The starting design is a nanobody modelled against an anti-sigma factor antagonist from Burkholderiales. It sits side-on, with CDR2 and the adjoining framework running along a target strand and leaning on the neighbouring helix. Every structure and effect described here is a prediction, and none rests on a binding measurement.

Target sequence: MPSQGTTAALRIEGEMTIYRAAELKDVLSEALRQAATEARALALDLSLVTEFDSAGVQLLLLARREAERQGQAMHLLAYSPAVREVLDLTGLASRIGHTREGANA

Starting nanobody: QLQLVESGGGLVQAGGSMRLSCAASGTISNYSMGWHRQAPGKQRELVAKIFKGGTLYDDSVKGRFTISRDNTKNTVYLQMNSLKVEDTAVYYCAADDKETREVAYWGQGTQVTVSS

Co-folded model of the target and the binder:
Amino acid sequence: MPSQGTTAALRIEGEMTIYRAAELKDVLSEALRQAATEARALALDLSLVTEFDSAGVQLLLLARREAERQGQAMHLLAYSPAVREVLDLTGLASRIGHTREGANA
Amino acid sequence: QLQLVESGGGLVQAGGSMRLSCAASGTISNYSMGWHRQAPGKQRELVAKIFKGGTLYDDSVKGRFTISRDNTKNTVYLQMNSLKVEDTAVYYCAADDKETREVAYWGQGTQVTVSS
């Protein structure tokens, strides 16, 4: 597929928990900045996240606020059962995990 | 000062695979490492970047290319599968300055040519 995409995909593997919060905050911030520099949307691939807790939720909310502040598109491309379970329990799945922006007519 | 040396480039048929390596002269754990490419007549563009806790890919290569690192060998890899003629470019290894987030060190580049 020979295109310069309008999206950059960030994959996070393993745990998104309190134990990696500082590391992952830096990862998300850097990925957002890189995507913005290239005028691209950021797509989060959380399909290989094996553990996810309330710190993971806070990381996603922080990233969403930062993207919104900059006028940058960001969406969840995919997420694992571990991520889905926590987002469902917290009632945040529709507010964070909505992925409909990838569908162009 | 960090020195980066790419290897593994060459000629490959479309649909084929190739693995690039980038050997660093020192510890890379403090850098975000990446691969960029420059096709003839185009600007250099990011292909993939590896952070301590994640990987970032341009959409055009996601699913075909995999970036990885071995911190014990101070080496970064780019596994390229399902290569297309459009992937033809000079590929550069890069290490980003943690504070400015700009590339602090570039390798010399290695040519990848994908023939039909």

Numbering is sequential along each chain and follows no antibody scheme. The binder's Thr55, Tyr57 and Asp59 pair backbone to backbone with Arg11, Ala9 and Thr7 of the target strand. Beside them, binder Phe51 and Leu56 cover a largely nonpolar patch between strand and helix, which includes target Leu10, Val27 and Ala31. Salt bridges surround this patch, joining binder Asp58, Lys62 and Arg101 to target Arg40, Asp45 and Glu30, respectively.

The first trial combines Asp96→Glu and Arg101→Lys in CDR3. Asp96 lies near the like-charged target Glu30, while Arg101 bridges to that glutamate and also contacts target Arg33. Predicted binding is much weaker, and the variant cannot be placed reliably on the target. Both substitutions conserve charge, which suggests that side-chain length or shape matters at one or both positions.

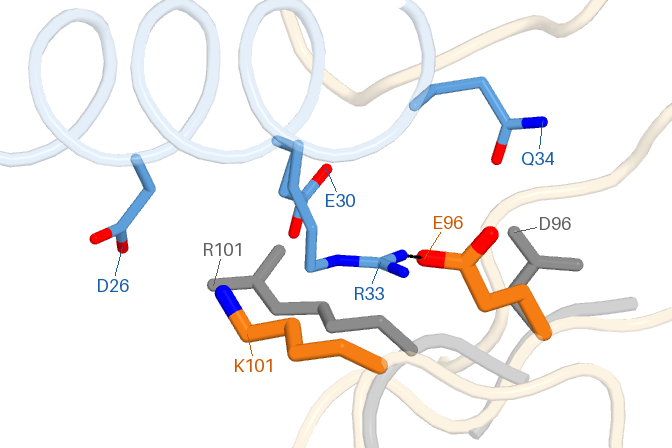
Arg101→Lys and Asp96→Glu near target Glu30 and Arg33, with old side chains in gray, new ones in orange and target residues in blue. Only one of the repeated predictions is pictured each time, with dashes for its possible hydrogen bonds; the text counts only contacts that most of the models share.

The second trial pairs Ser32→Gly in CDR1 with Asp58→Asn in CDR2. The serine hydrogen-bonds to target Glu30, and the aspartate forms a salt bridge with target Arg40. This pair comes out far behind the starting design in the prediction, with no well-defined binding mode. Loss of either polar interaction could be responsible.

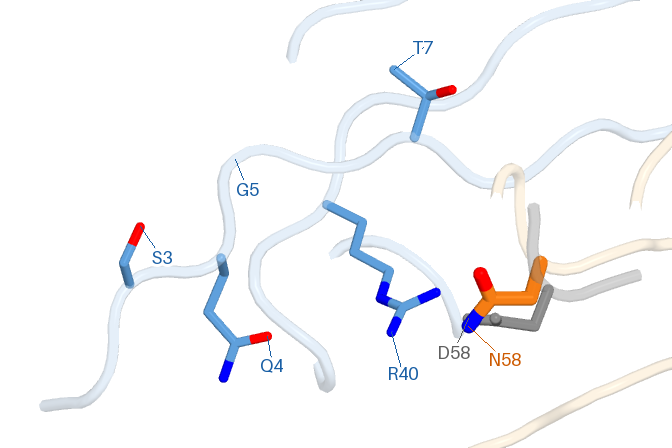
Asp58→Asn beside target Thr7 and Arg40.

In the third trial, Asp96→Gln alone removes the negative charge close to target Glu30. Predicted affinity decreases sharply, and the arrangement of the complex becomes uncertain. The contacts do not explain this, since relieving a repulsion should help; the aspartate may have a role in shaping CDR3.

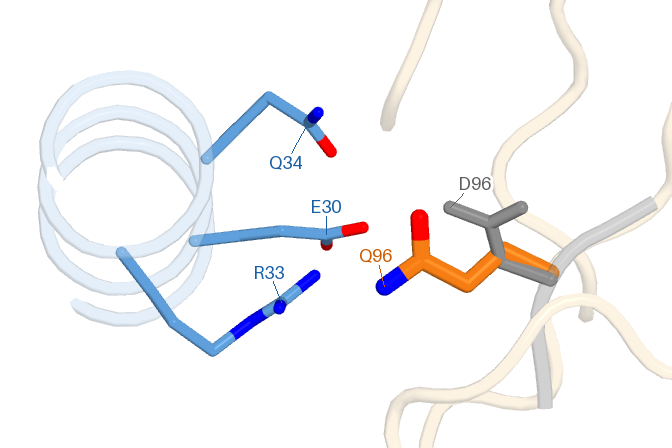
Asp96→Gln, laid onto the earlier design's pose, near target Glu30, Arg33 and Gln34.

The fourth trial isolates Asp58→Asn, replacing the partner of target Arg40 with a neutral residue of similar size. The substitution is predicted to destabilize the complex greatly, leaving no dependable pose. It is enough to account for the second trial's result, and it implies that Arg40 needs an opposing charge here.

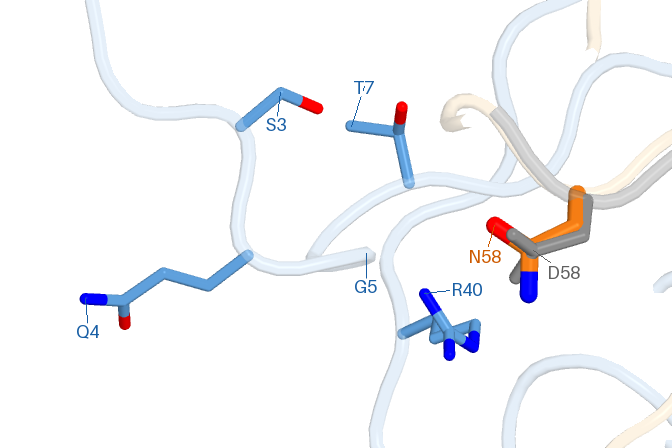
Asp58→Asn with target Arg40, Gln4 and Thr7.

The fifth trial adds a methyl group to CDR2 through Gly54→Ala. The glycine only grazes target Leu10, Arg11 and Val27. Predicted affinity increases, and this variant becomes the parent sequence, the design on which further substitutions are made. Ala54 rests against target Ile12, so it probably fills a small nonpolar space, and it may also stiffen the loop. Elsewhere, binder Glu45 and Lys49 gain salt bridges to target Arg40 and Glu30, respectively, while binder Arg101 loses its bridge to Glu30 and Phe51 loses contact with target Ala31.

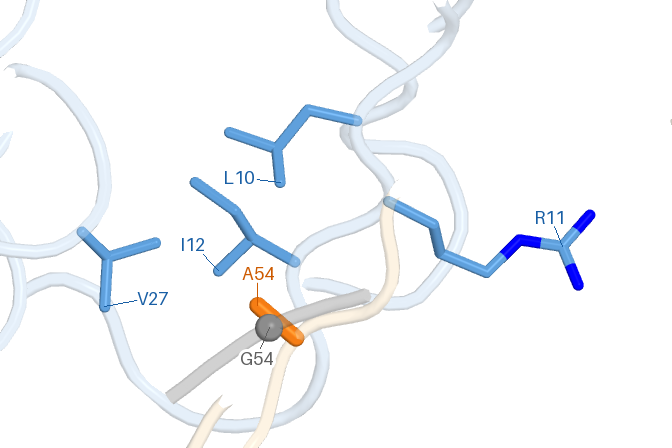
Gly54→Ala among target Leu10, Arg11, Ile12 and Val27.

In the sixth trial, Phe51→Val shortens a CDR2 side chain that lies across target Leu10, Val27 and Glu30. The change is expected to reduce affinity substantially, and no credible pose emerges. Valine branches close to the backbone and is probably too short to reach the helix surface that the ring covers.

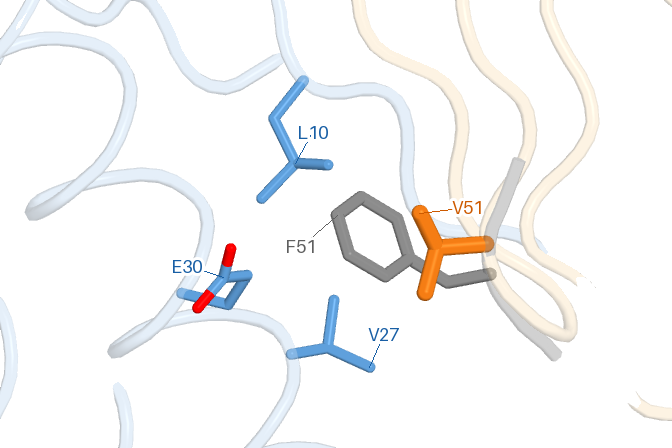
Phe51→Val facing target Leu10, Val27 and Glu30.

The seventh trial brings together Gly53→Asp and Arg101→Tyr. In the parent sequence, Gly53 of CDR2 now shares a backbone hydrogen bond with target Glu13, and Arg101 lies against target Glu30 and Arg33. The variant comes out far behind in the prediction, without a settled orientation. Adding an acid and removing a base near target glutamates is plausibly unfavorable, although the two effects cannot be separated.

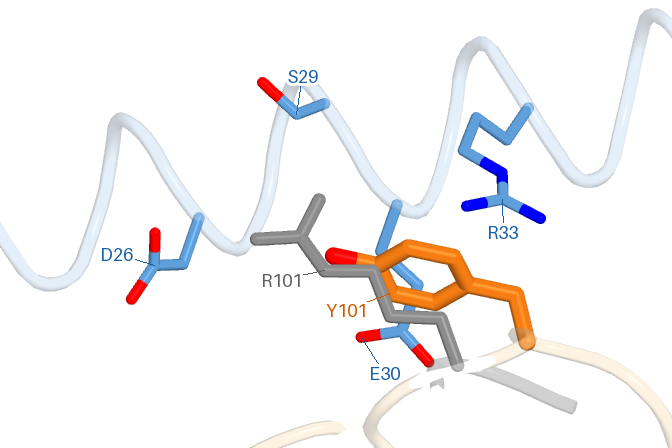
Arg101→Tyr beside target Asp26, Glu30 and Arg33.

The eighth trial replaces two CDR2 lysines through Lys49→Gln and Lys52→Tyr. Lys49 bridges to target Glu30 and hydrogen-bonds to Gln34, but also approaches the target's positive Arg33; Lys52 rests on target Glu23. Predicted affinity is essentially unchanged, so the parent sequence is retained. Gln49 still touches Gln34, while Tyr52 keeps the Glu23 contact and adds a backbone hydrogen bond to target Arg20. That bond and the relief of repulsion may offset the polar interactions lost at position 49.

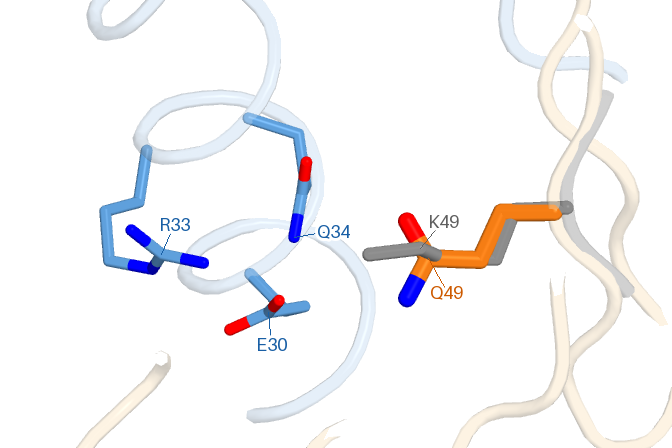
Lys49→Gln near target Glu30, Arg33 and Gln34.

Leu56→Phe and Arg101→Pro make up the ninth trial. Leu56 of CDR2 nestles among target Ala8, Ala9, Leu10, Ala31 and Gln34, and Arg101 meets the helix at Glu30 and Arg33. Together they are predicted to destabilize the complex severely, and the interface can no longer be modelled with confidence. The ring may crowd the space between strand and helix, while proline removes a long side chain and could distort CDR3.

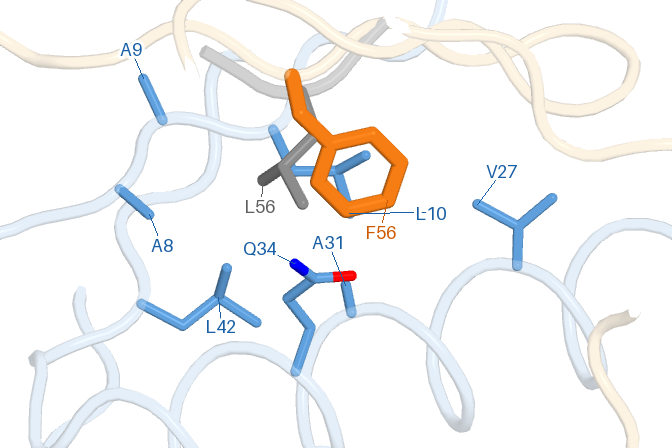
Leu56→Phe among target Ala8, Leu10, Ala31 and Gln34.

The tenth trial combines Phe51→Thr, at the position covering target Leu10 and Val27, with Tyr57→Arg, where the CDR2 backbone pairs with target Ala9. Predicted binding is far weaker, with no reliable placement of the nanobody. Threonine is as short as valine and more polar, and the new arginine might be repelled by target Arg11. Either could cause the loss.

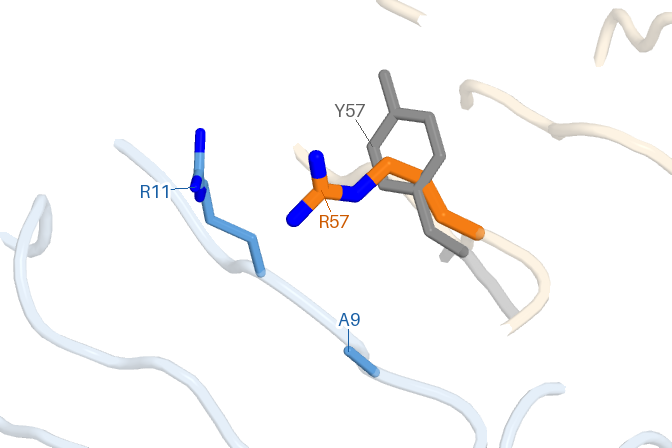
Tyr57→Arg alongside target Ala9 and Arg11.

In the eleventh trial, Lys49→Arg enlarges the partner of target Glu30 and Gln34, and Gly53→Pro alters the backbone that bonds to target Glu13. A large decrease in predicted affinity follows, and the pose is unresolved. Proline has no amide hydrogen and cannot adopt many conformations open to glycine, so it may disrupt the turn. Arginine could also sit poorly beside target Arg33.

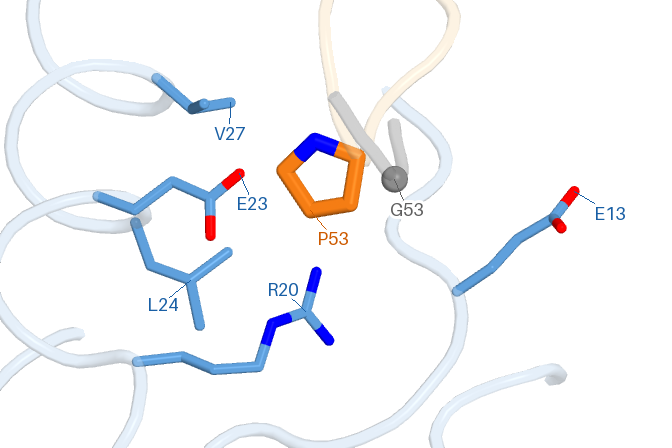
Gly53→Pro near target Glu13, Arg20 and Glu23.

The twelfth trial makes the single substitution Thr55→Leu, at a CDR2 residue whose backbone pairs with target Arg11. It comes out far behind in the prediction and yields no trustworthy model of the complex. A backbone contact alone does not explain the loss. One possibility is that a wholly nonpolar side chain is ill suited to the charged neighbourhood of target Arg11 and Glu13.

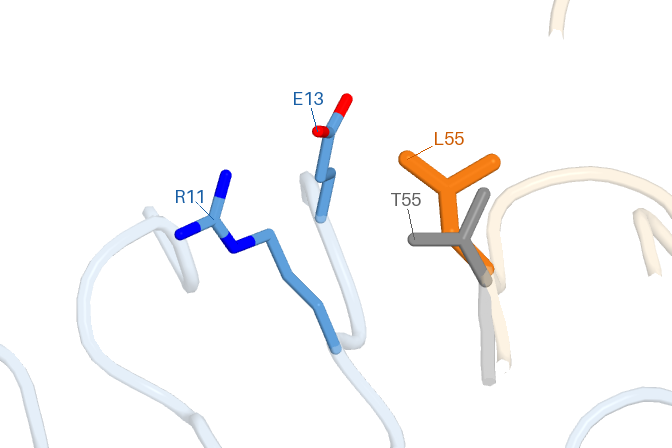
Thr55→Leu next to target Arg11 and Glu13.

The thirteenth trial, Leu56→Trp, returns to the leucine lodged between the target's strand and its helix residues Ala31 and Gln34. This substitution is expected to reduce affinity greatly, and again no clear binding mode appears. Taken with the phenylalanine in the ninth trial, it suggests a recess that accommodates leucine but has little room for an aromatic ring.

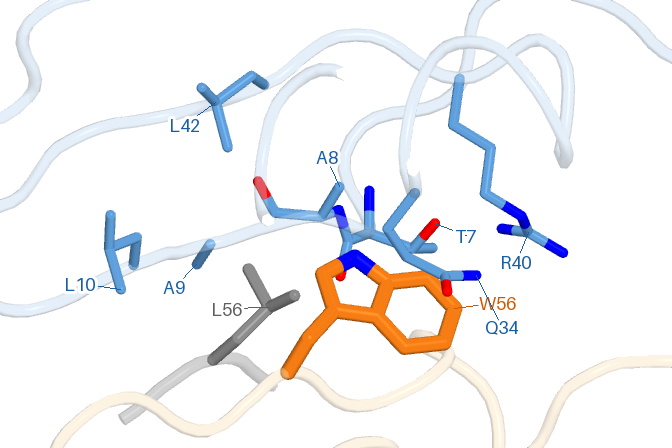
Leu56→Trp among target Ala8, Leu10, Gln34 and Leu42.

In the fourteenth trial, Phe51→Leu exchanges the ring over target Leu10, Val27 and Glu30 for an aliphatic chain. Predicted binding is stronger, and Leu51 joins Ala54 in the parent sequence. The leucine keeps contact with Val27 and Glu30 but no longer reaches Leu10. Binder Arg101 regains its salt bridge to Glu30 and Lys62 settles against target Asp45, although binder Leu56 loses touch with target Ala9. Leucine extends further than valine or threonine yet is less bulky than phenylalanine, so it may cover the helix while letting nearby charged groups pair more easily.

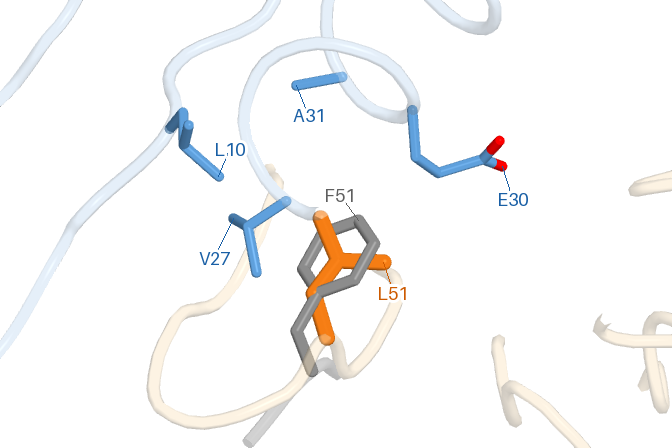
Phe51→Leu facing target Leu10, Val27, Glu30 and Ala31.

The fifteenth trial, Gly53→Lys, adds a long, positive side chain where the backbone bonds to target Glu13. Predicted affinity decreases steeply. The modelled complex nevertheless retains that bond, and Lys53 lies against target Glu13 and Arg20, while binder Lys62 loses its close packing with target Asp45. These contacts hardly explain so large a loss, though the charge near Arg20 may contribute. Since the aspartate and proline variants also fall behind, albeit with accompanying substitutions, the turn may depend on glycine's conformational freedom.

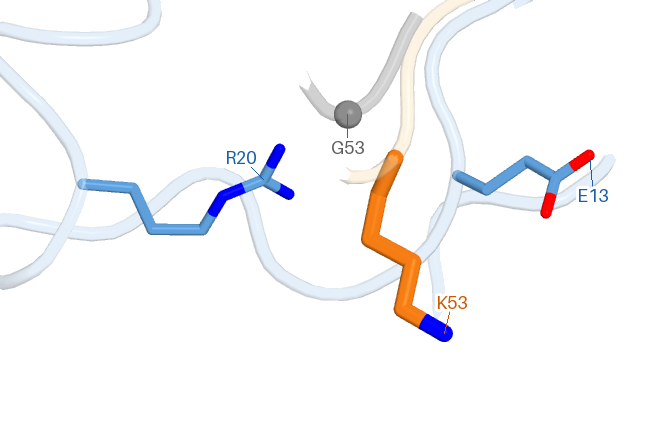
Gly53→Lys beside target Glu13 and Arg20.

The sixteenth trial couples Lys52→Pro with Thr55→Gln. The lysine touches target Glu23, and the threonine pairs through its backbone with target Arg11. The combination is predicted to stabilize the complex, and both substitutions are kept. Pro52 contacts target Val27 as well as Glu23 and makes a backbone hydrogen bond to target Arg20. Gln55 preserves the strand pairing and adds a hydrogen bond to target Glu13. Proline may hold the turn in a suitable shape, and glutamine offers a polar tip that leucine lacks, but neither is tested alone.

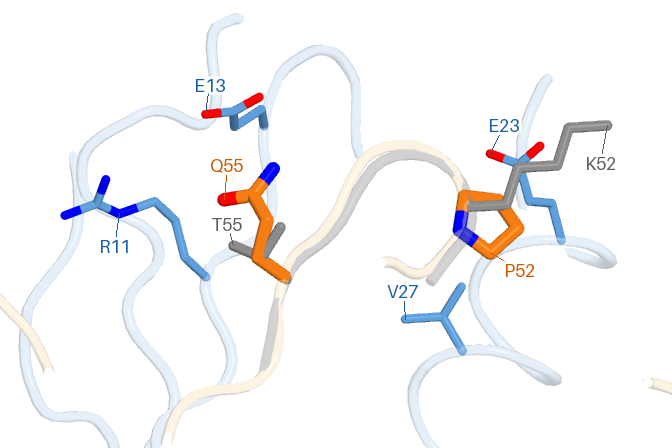
Lys52→Pro and Thr55→Gln with target Arg11, Glu13, Glu23 and Val27.

The best design overall carries Phe51→Leu, Lys52→Pro, Gly54→Ala and Thr55→Gln, all in CDR2. Its predicted binding is much stronger than that of the starting design, and its interface is modelled with confidence.

Final nanobody: QLQLVESGGGLVQAGGSMRLSCAASGTISNYSMGWHRQAPGKQRELVAKILPGAQLYDDSVKGRFTISRDNTKNTVYLQMNSLKVEDTAVYYCAADDKETREVAYWGQGTQVTVSS

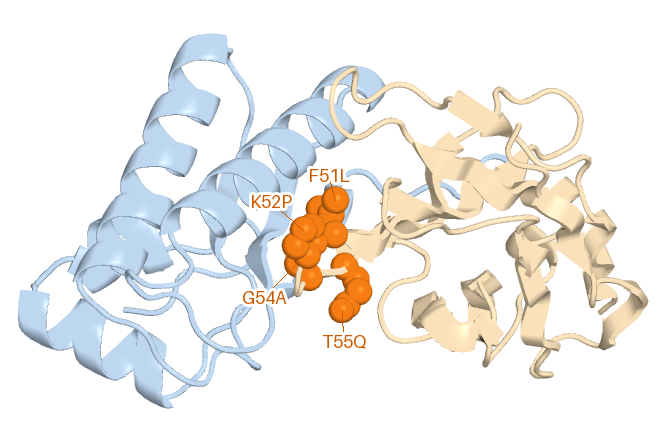
The whole final complex, with the target in pale blue, the binder in pale orange and the side chains that differ from the start as orange spheres.

Against this target, the predictions favor a binder whose backbone at positions 53, 55, 57 and 59 pairs with the target segment from Thr7 to Glu13, with modestly sized nonpolar side chains filling the adjacent surface. That means leucine at 51 against target Val27, alanine at 54 against Ile12, and leucine at 56 between strand and helix. They also favor glycine at 53 and, as a pair, proline at 52 with a polar glutamine at 55 reaching target Glu13.

Around this core, the predictions favor an acid at binder position 58 opposite target Arg40, and retention of Asp96 despite its proximity to target Glu30. Binder Arg101 appears worth keeping, although it is never changed alone, whereas Lys49 and Lys52 can be replaced together with no clear predicted cost. The substitutions to avoid, on this computed evidence, are short branched residues at 51, added side chains at 53, a nonpolar residue such as leucine at 55, bulky aromatics at 56 and neutral amides in place of Asp58 or Asp96.